# Replacements in a minibinder against a Sarcocystidae dynein light chain

The starting design was a 79-residue minibinder, with four helices and a long tail, set against a dynein light chain from Sarcocystidae. All structures and all effects on binding were computed, not measured.

Target sequence: MNAGDKCSPEEFTLWKGAKILWPVDMPDYIVDFIVVRCKQLVEEFNPDKNPLQIAETLKKELDEKWGVYWHVTVGNNFGSYVVHQKRRFIYFTIGHVSFLIYKAH

Starting design: SMSVDQRTAQELRKKLAAVSASDRKGLQEFVKLLYQEAGQAQKPLLRKLYQSPSKADAKAMLESMFSEELPPSRGPFPQ

Backbone model:
Amino acid sequence: MNAGDKCSPEEFTLWKGAKILWPVDMPDYIVDFIVVRCKQLVEEFNPDKNPLQIAETLKKELDEKWGVYWHVTVGNNFGSYVVHQKRRFIYFTIGHVSFLIYKAH
Amino acid sequence: SMSVDQRTAQELRKKLAAVSASDRKGLQEFVKLLYQEAGQAQKPLLRKLYQSPSKADAKAMLESMFSEELPPSRGPFPQ
Repeated sequence: MNAGDKCSPEEFTLWKGAKILWPVDMPDYIVDFIVVRCKQLVEEFNPDKNPLQIAETLKKELDEKWGVYWHVTVGNNFGSYVVHQKRRFIYFTIGHVSFLIYKAH
Repeated sequence: SMSVDQRTAQELRKKLAAVSASDRKGLQEFVKLLYQEAGQAQKPLLRKLYQSPSKADAKAMLESMFSEELPPSRGPFPQ
């Protein structure tokens, strides 16, 4: 077999150092806000000790900026199966920390 | 009150109404506004629309992007 069959990288898009996994469904300006803000929050709070503070802070800011019913999950390893609004879903990692962020009424 | 998406859609409808169907450059600029609001699923269609813009297609794309209908199956229906 080709040397590259299992050496292909996982499908993701790098966004200012965050690995955004497919599929993503979110306008670029919201993606940018979320990634930049999550990078700041992980520096301010230890995501291994204070993941809830990161999630709560980001959820409140997103609700204020783009309307209510945002859901934010922060952690190292979790499964998820959700329904989300169009153009309001992202799953990405910064280092070892995963972020699942979406709107759903 | 009206959601952020509902306000954005109304602003976009108003802007599109002001663009003449024969104004290729104006329709292209409008498609850029749709692109700003697009998720990844809509970008290929918007690129095609940018190259061959039409007012009817731009309106259809706008209404599809801001429709509250869920896409076909990404998992089980809500529990």

Below, target residues are marked as such; all others are the binder's. In helix 1, Val4 lay against target Trp66, and Asp5 formed salt bridges with target Arg87 and Arg88. Glu37 in helix 2 hydrogen-bonded to target Tyr29. In helix 3, Gln40 rested on target Val24, and Lys43 paired with target Asp28.

Gln42 and the helix 4 residues Met65 and Phe66 gathered around target Arg87, while the Ser64 backbone hydrogen-bonded to target Lys86. In the tail, Leu70 touched target Val83, and Arg74 lay across target Pro23 and His84.

## Mutant 1

The variant with proline in place of Phe66 and aspartate in place of Glu69 showed greatly reduced predicted binding. Phe66 had leaned on target Arg87, whereas Glu69 in the tail only grazed target Lys86. No reliable pose emerged. Proline removed an aromatic ring and may have distorted helix 4, though the two replacements were not separated.

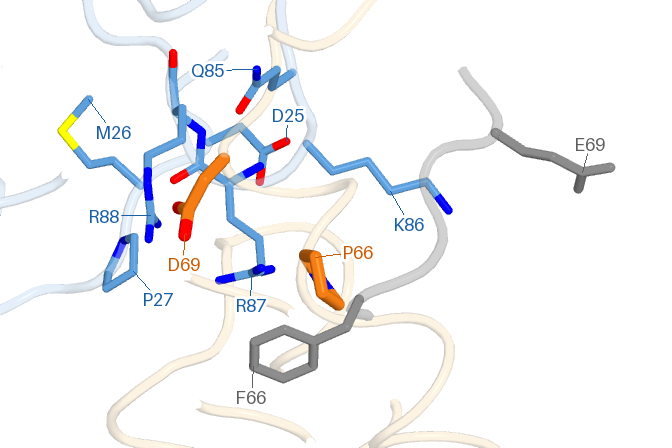
Pro66 and Asp69 overlaid on the earlier pose near target Lys86 and Arg87, with old side chains gray, new ones orange and target residues blue. Only one of the repeated predictions is pictured each time, with dashes for its possible hydrogen bonds; only those that persist from model to model count as bonds in the text.

## Mutant 2

With threonine in place of Ala38 and arginine in place of Gln42, the modelled bond with the target was far weaker than in the starting design. Ala38, in the loop after helix 2, had brushed target Met26 to Asp28, and Gln42 had rested on target Arg87. The mutant could not be placed with confidence. Crowding by threonine or repulsion between the arginines could be responsible.

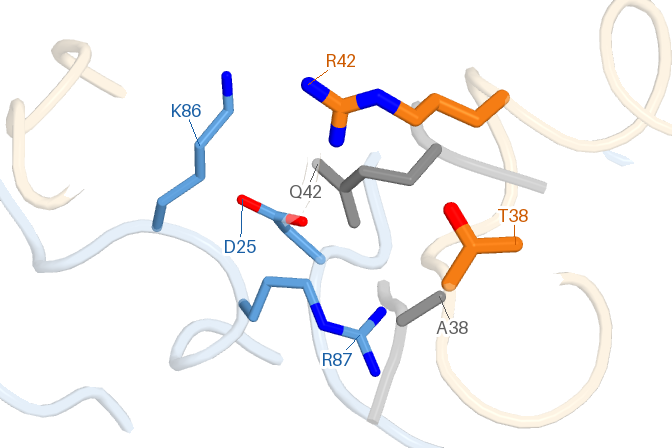
Thr38 and Arg42 with target Asp25, Lys86 and Arg87.

## Mutant 3

Proline in place of Phe66 and leucine in place of Arg74 were predicted to make a much looser binder. The old residues had covered target Arg87, Pro23 and His84; the mutant's pose was uncertain. A second large loss involving Pro66 cast suspicion on the proline.

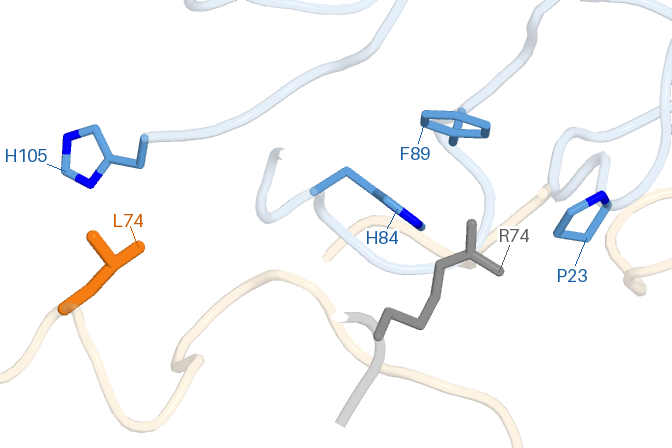
Leucine in place of Arg74, overlaid on the earlier pose near target Pro23, His84 and Phe89.

## Mutant 4

Relative to the starting design, tyrosine in place of Val4 and glutamine in place of Arg74 made the computed interaction stronger. Tyr4 kept the contact with target Trp66, offering it a broader, aromatic surface. Gln74 made a backbone-to-backbone hydrogen bond with target Val82, hydrogen-bonded to target His84, and lay against target His84 and Phe89. Either replacement could have helped, and both were carried forward in the best design so far.

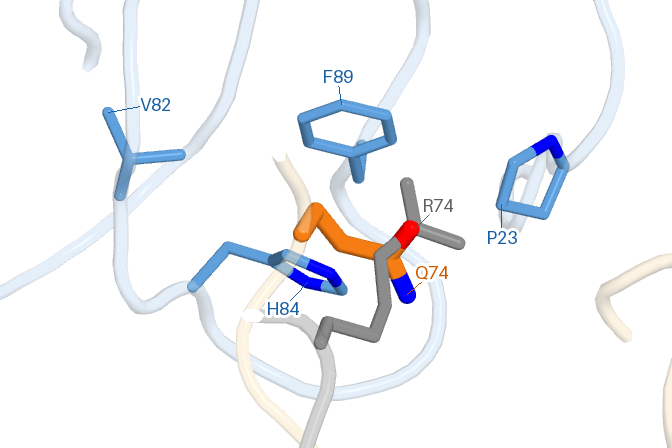
Glutamine in place of Arg74, with the old binder overlaid on the new pose near target Val82, His84 and Phe89.

## Mutant 5

Alanine in place of Tyr4 and tyrosine in place of Met65 were flagged for a large predicted affinity loss. Ala4 no longer reached target Trp66, while Tyr65 kept methionine's contacts with target Arg87. Elsewhere Ser64 gained a hydrogen bond to target Lys86, but Phe66, Pro71 and Ser73 lost packing contacts. Helix 1 may have lost an anchor, or the bulkier Tyr65 may have displaced its neighbours.

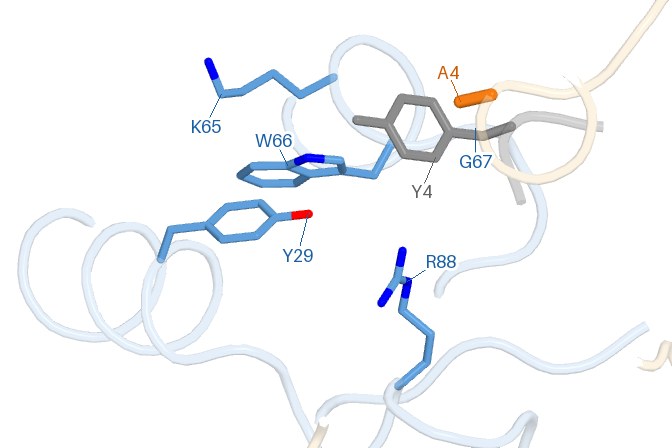
Alanine in place of Tyr4, with target Tyr29, Lys65 and Trp66.

## Mutant 6

The variant with glutamine in place of Met65 and tryptophan in place of Glu69 showed sharply reduced computed binding. Met65 had lain along target Arg87, and Glu69 near target Lys86. No dependable pose was found, but losing a nonpolar side chain and a negative charge beside this basic loop could both have been costly.

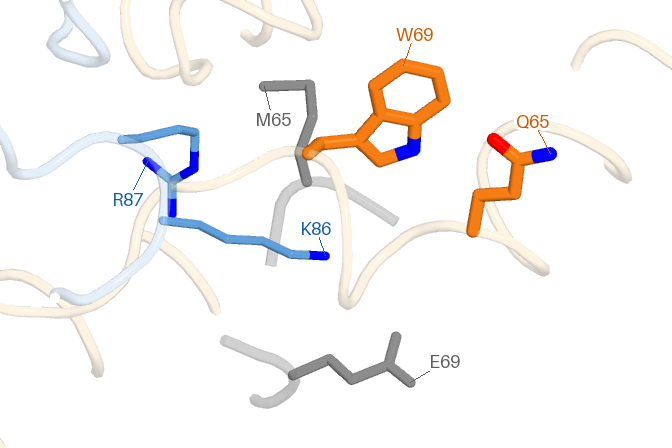
Gln65 and Trp69 overlaid on the earlier pose near target Lys86 and Arg87.

## Mutant 7

With arginine in place of Gln74 and proline in place of Phe77, the predicted bond was about as strong as in the best design so far. Arg74 traded glutamine's hydrogen bonds for contact with target Tyr81. Further along the tail, Pro77 met target Trp22, where Phe77 had met target Phe89 and Tyr91. The tail seemed able to settle in several ways. Neither replacement was kept.

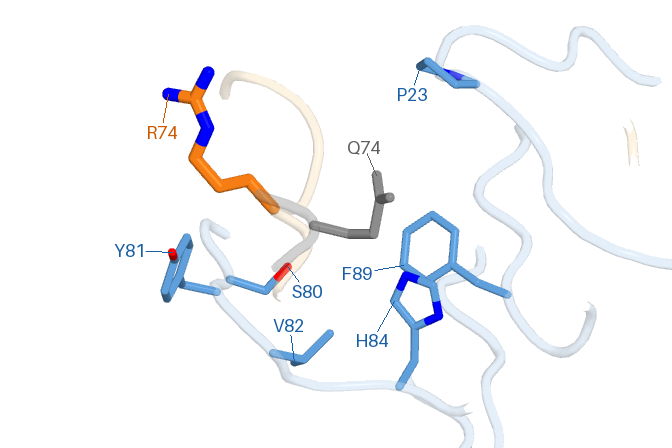
Arginine in place of Gln74, with target Tyr81, Val82 and His84.

## Mutant 8

Glutamine in place of Ser64 and threonine in place of Gln74 were expected to make the binder neither appreciably tighter nor looser. Gln64 kept the hydrogen bond to target Lys86, which ran through the binder's backbone. Thr74, polar like glutamine, preserved the bonds to target Val82 and His84. The best design so far stayed unchanged.

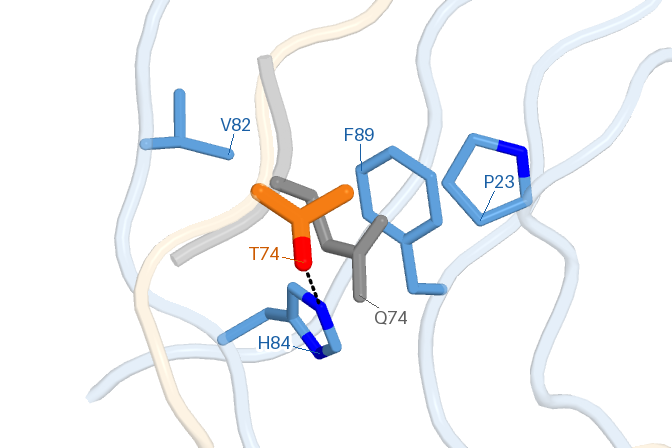
Threonine in place of Gln74, with target Val82, His84 and Phe89.

## Mutant 9

Relative to the best design so far, proline in place of Asp5 and phenylalanine in place of Gln42 made the modelled interaction far weaker. No convincing pose remained. Proline could not reproduce the salt bridges to target Arg87 and Arg88 and may have disturbed helix 1. Phenylalanine may also have crowded target Arg87, where Gln42 had fitted.

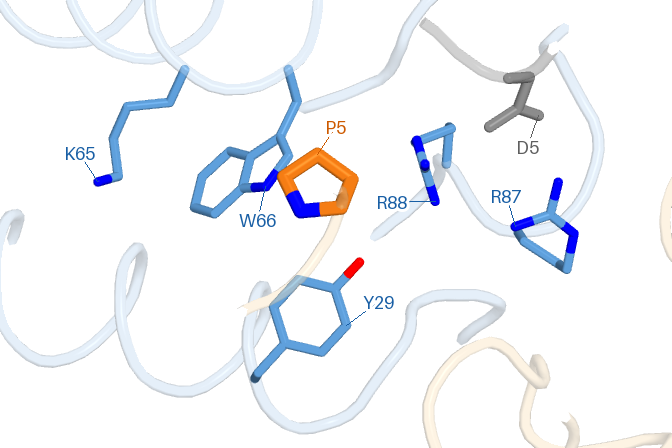
Proline in place of Asp5, overlaid on the earlier pose near target Arg87 and Arg88.

## Mutant 10

Isoleucine in place of Glu37 and tyrosine in place of Lys43 drew a flag for a steep fall in computed affinity. The pose became uncertain. Isoleucine's side chain could not hydrogen-bond to target Tyr29, nor could tyrosine form a salt bridge with target Asp28, so either loss might explain the result.

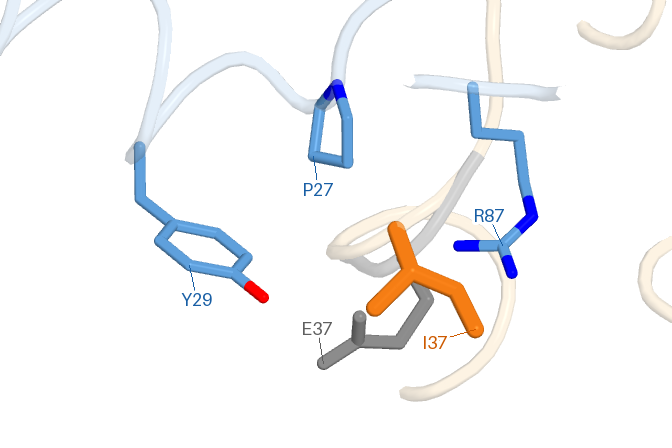
Isoleucine in place of Glu37, overlaid on the earlier pose near target Pro27, Tyr29 and Arg87.

## Mutant 11

The variant with alanine in place of both Asp5 and Ser67 showed much poorer predicted binding. It had no trustworthy pose. Ser67, just past helix 4, had only skimmed target Lys86, and alanine suits helices. The likelier cause was therefore the loss of Asp5's charge opposite target Arg87 and Arg88.

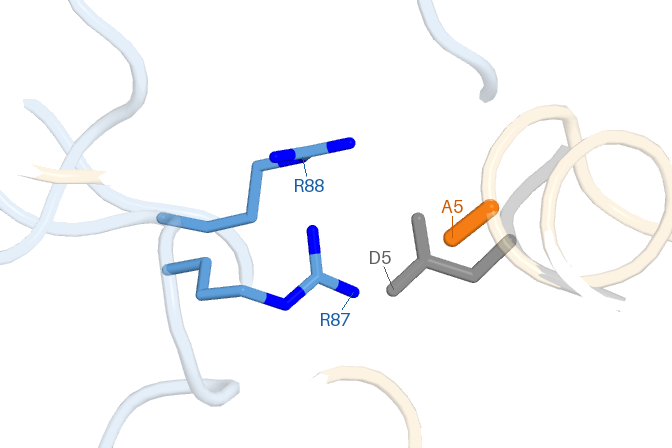
Alanine in place of Asp5, overlaid on the earlier pose near target Arg87 and Arg88.

## Mutant 12

With aspartate in place of Glu69 and lysine in place of Gln74, the modelled bond was roughly as strong as in the best design so far, which was retained. Asp69 stayed at the fringe of target Lys86. Lys74 kept only the backbone bond to target Val82, and Ser73 left target Tyr81. Glutamine's side-chain contacts thus looked dispensable, and the tolerance of Asp69 pointed again to Pro66 in mutant 1.

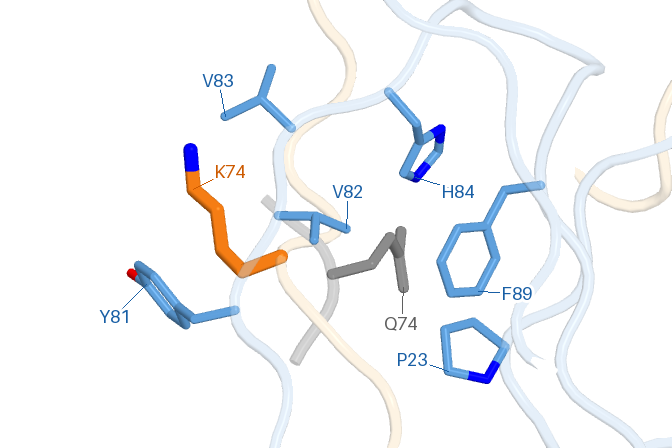
Lysine in place of Gln74, with target Tyr81, Val82 and His84.

## Mutant 13

Asparagine in place of Ala41 and valine in place of Pro71 were predicted to make a much tighter binder. In helix 3, Asn41 lightly touched target Val24 and Asp25, where alanine had made no lasting contact. Pro71 had rested on target His84 and Gln85; Val71 lay against target His84 and Lys86 and formed a backbone-to-backbone hydrogen bond with that histidine. Valine has the backbone NH that proline lacks, which plausibly allowed this pairing.

The pose also shifted. Asp5 gained a hydrogen bond to target Gln85, Glu37 a salt bridge with target Arg87, and Gln40 a backbone pairing with target Val24. Gln74 lost its hydrogen bonds, and Ser73 its contact with target Tyr81. Neither replacement was tested alone, and both were carried forward.

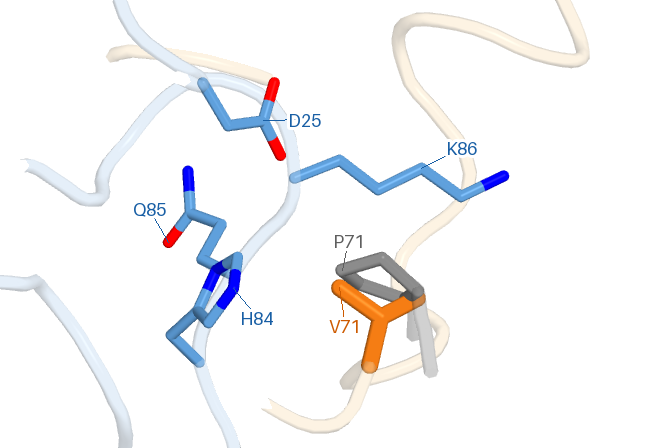
Valine in place of Pro71, with target His84, Gln85 and Lys86.

## Mutant 14

Relative to the new best design so far, serine in place of Glu37 and asparagine in place of Lys43 made the computed interaction much weaker. Ser37 made only a backbone hydrogen bond to target Arg87, giving up the salt bridge and the contacts with target Tyr29. Asn43 lost hold of target Asp28. Shorter, neutral side chains apparently could not stand in for the charged ones.

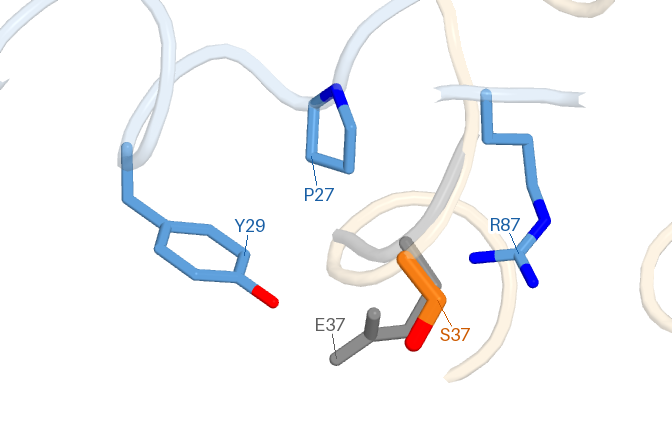
Serine in place of Glu37, with target Pro27, Tyr29 and Arg87.

## Mutant 15

Aspartate in place of Glu37 and lysine in place of Gly39 were flagged for a large loss of predicted affinity. No pose could be assigned confidently. Aspartate kept the charge but may have been too short to engage both target Tyr29 and Arg87. Alternatively, lysine may not have fitted the loop where Gly39 passed close to target Val24 to Met26 and Arg87.

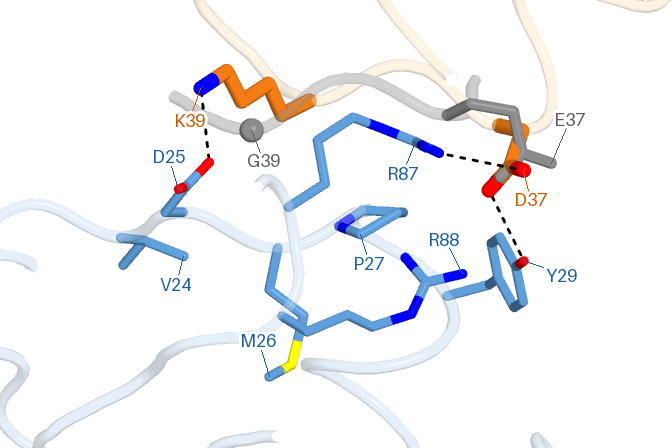
Asp37 and Lys39 with target Val24, Asp25, Tyr29 and Arg87.

## Mutant 16

The variant with isoleucine in place of Gln36 and tryptophan in place of Ser64 showed essentially unchanged modelled binding. In helix 2, Ile36 settled against target Tyr29, which glutamine had only grazed, and Trp64 kept the backbone bond to target Lys86. Ser67 and Glu69 gained polar contacts with that lysine, but Asp5 lost its bond to target Gln85, and Glu37 its salt bridge. Gains and losses may have cancelled, and neither replacement was kept.

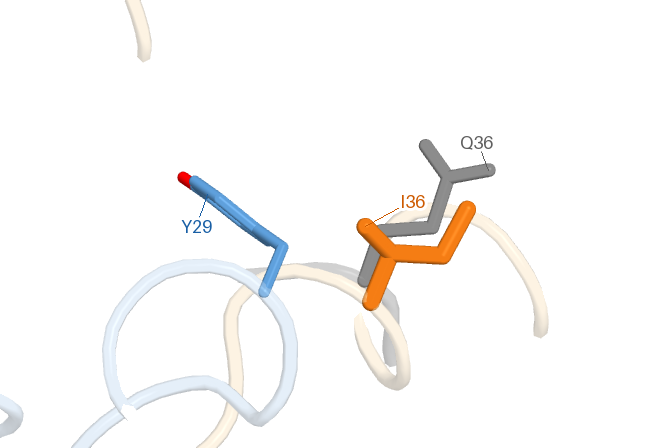
Isoleucine in place of Gln36, with target Tyr29.

## The final design

Mutant 13 was the best overall, carrying Tyr4, Asn41, Val71 and Gln74. Its interface was modelled confidently, and its predicted binding was far better than the starting design's.

Final design: SMSYDQRTAQELRKKLAAVSASDRKGLQEFVKLLYQEAGQNQKPLLRKLYQSPSKADAKAMLESMFSEELVPSQGPFPQ

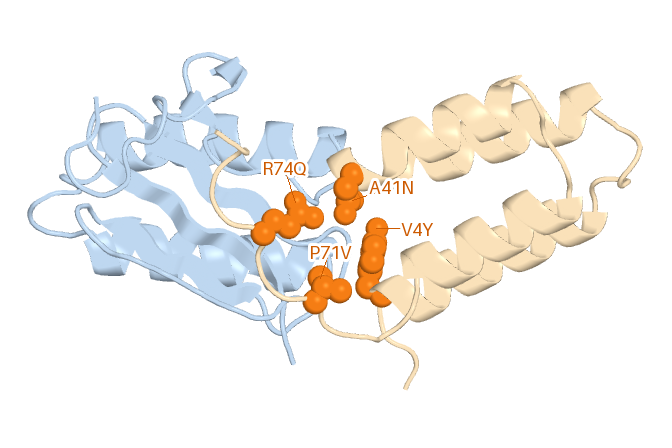
The final complex, with the target pale blue, the binder pale orange and the side chains that differ from the start as orange spheres.

## What this target wants from a binder

The predictions favor a binder that surrounds target Arg87. Asp5 and Glu37 supply negative charge, with Glu37 also reaching target Tyr29, while Met65 and Phe66 supply nonpolar surface. Around this centre, they favor a positive Lys43 opposite target Asp28 and a sizeable residue such as Tyr4 against target Trp66.

They also favor backbone pairing: Gln40 with target Val24, Val71 with target His84, and Ser73 with target Val82. Nonpolar tail residues add packing, Leu70 around target Val83, and Pro76 and Phe77 on target Trp22. Position 64 tolerated very different side chains, and position 74 several polar or basic ones.

Because replacements came in pairs, the role of any one position is an inference. With that limit, the predictions argue against neutralizing Asp5 or Lys43, shortening Glu37, adding bulk at positions 38, 39 or 42, and having proline at 66 or 71.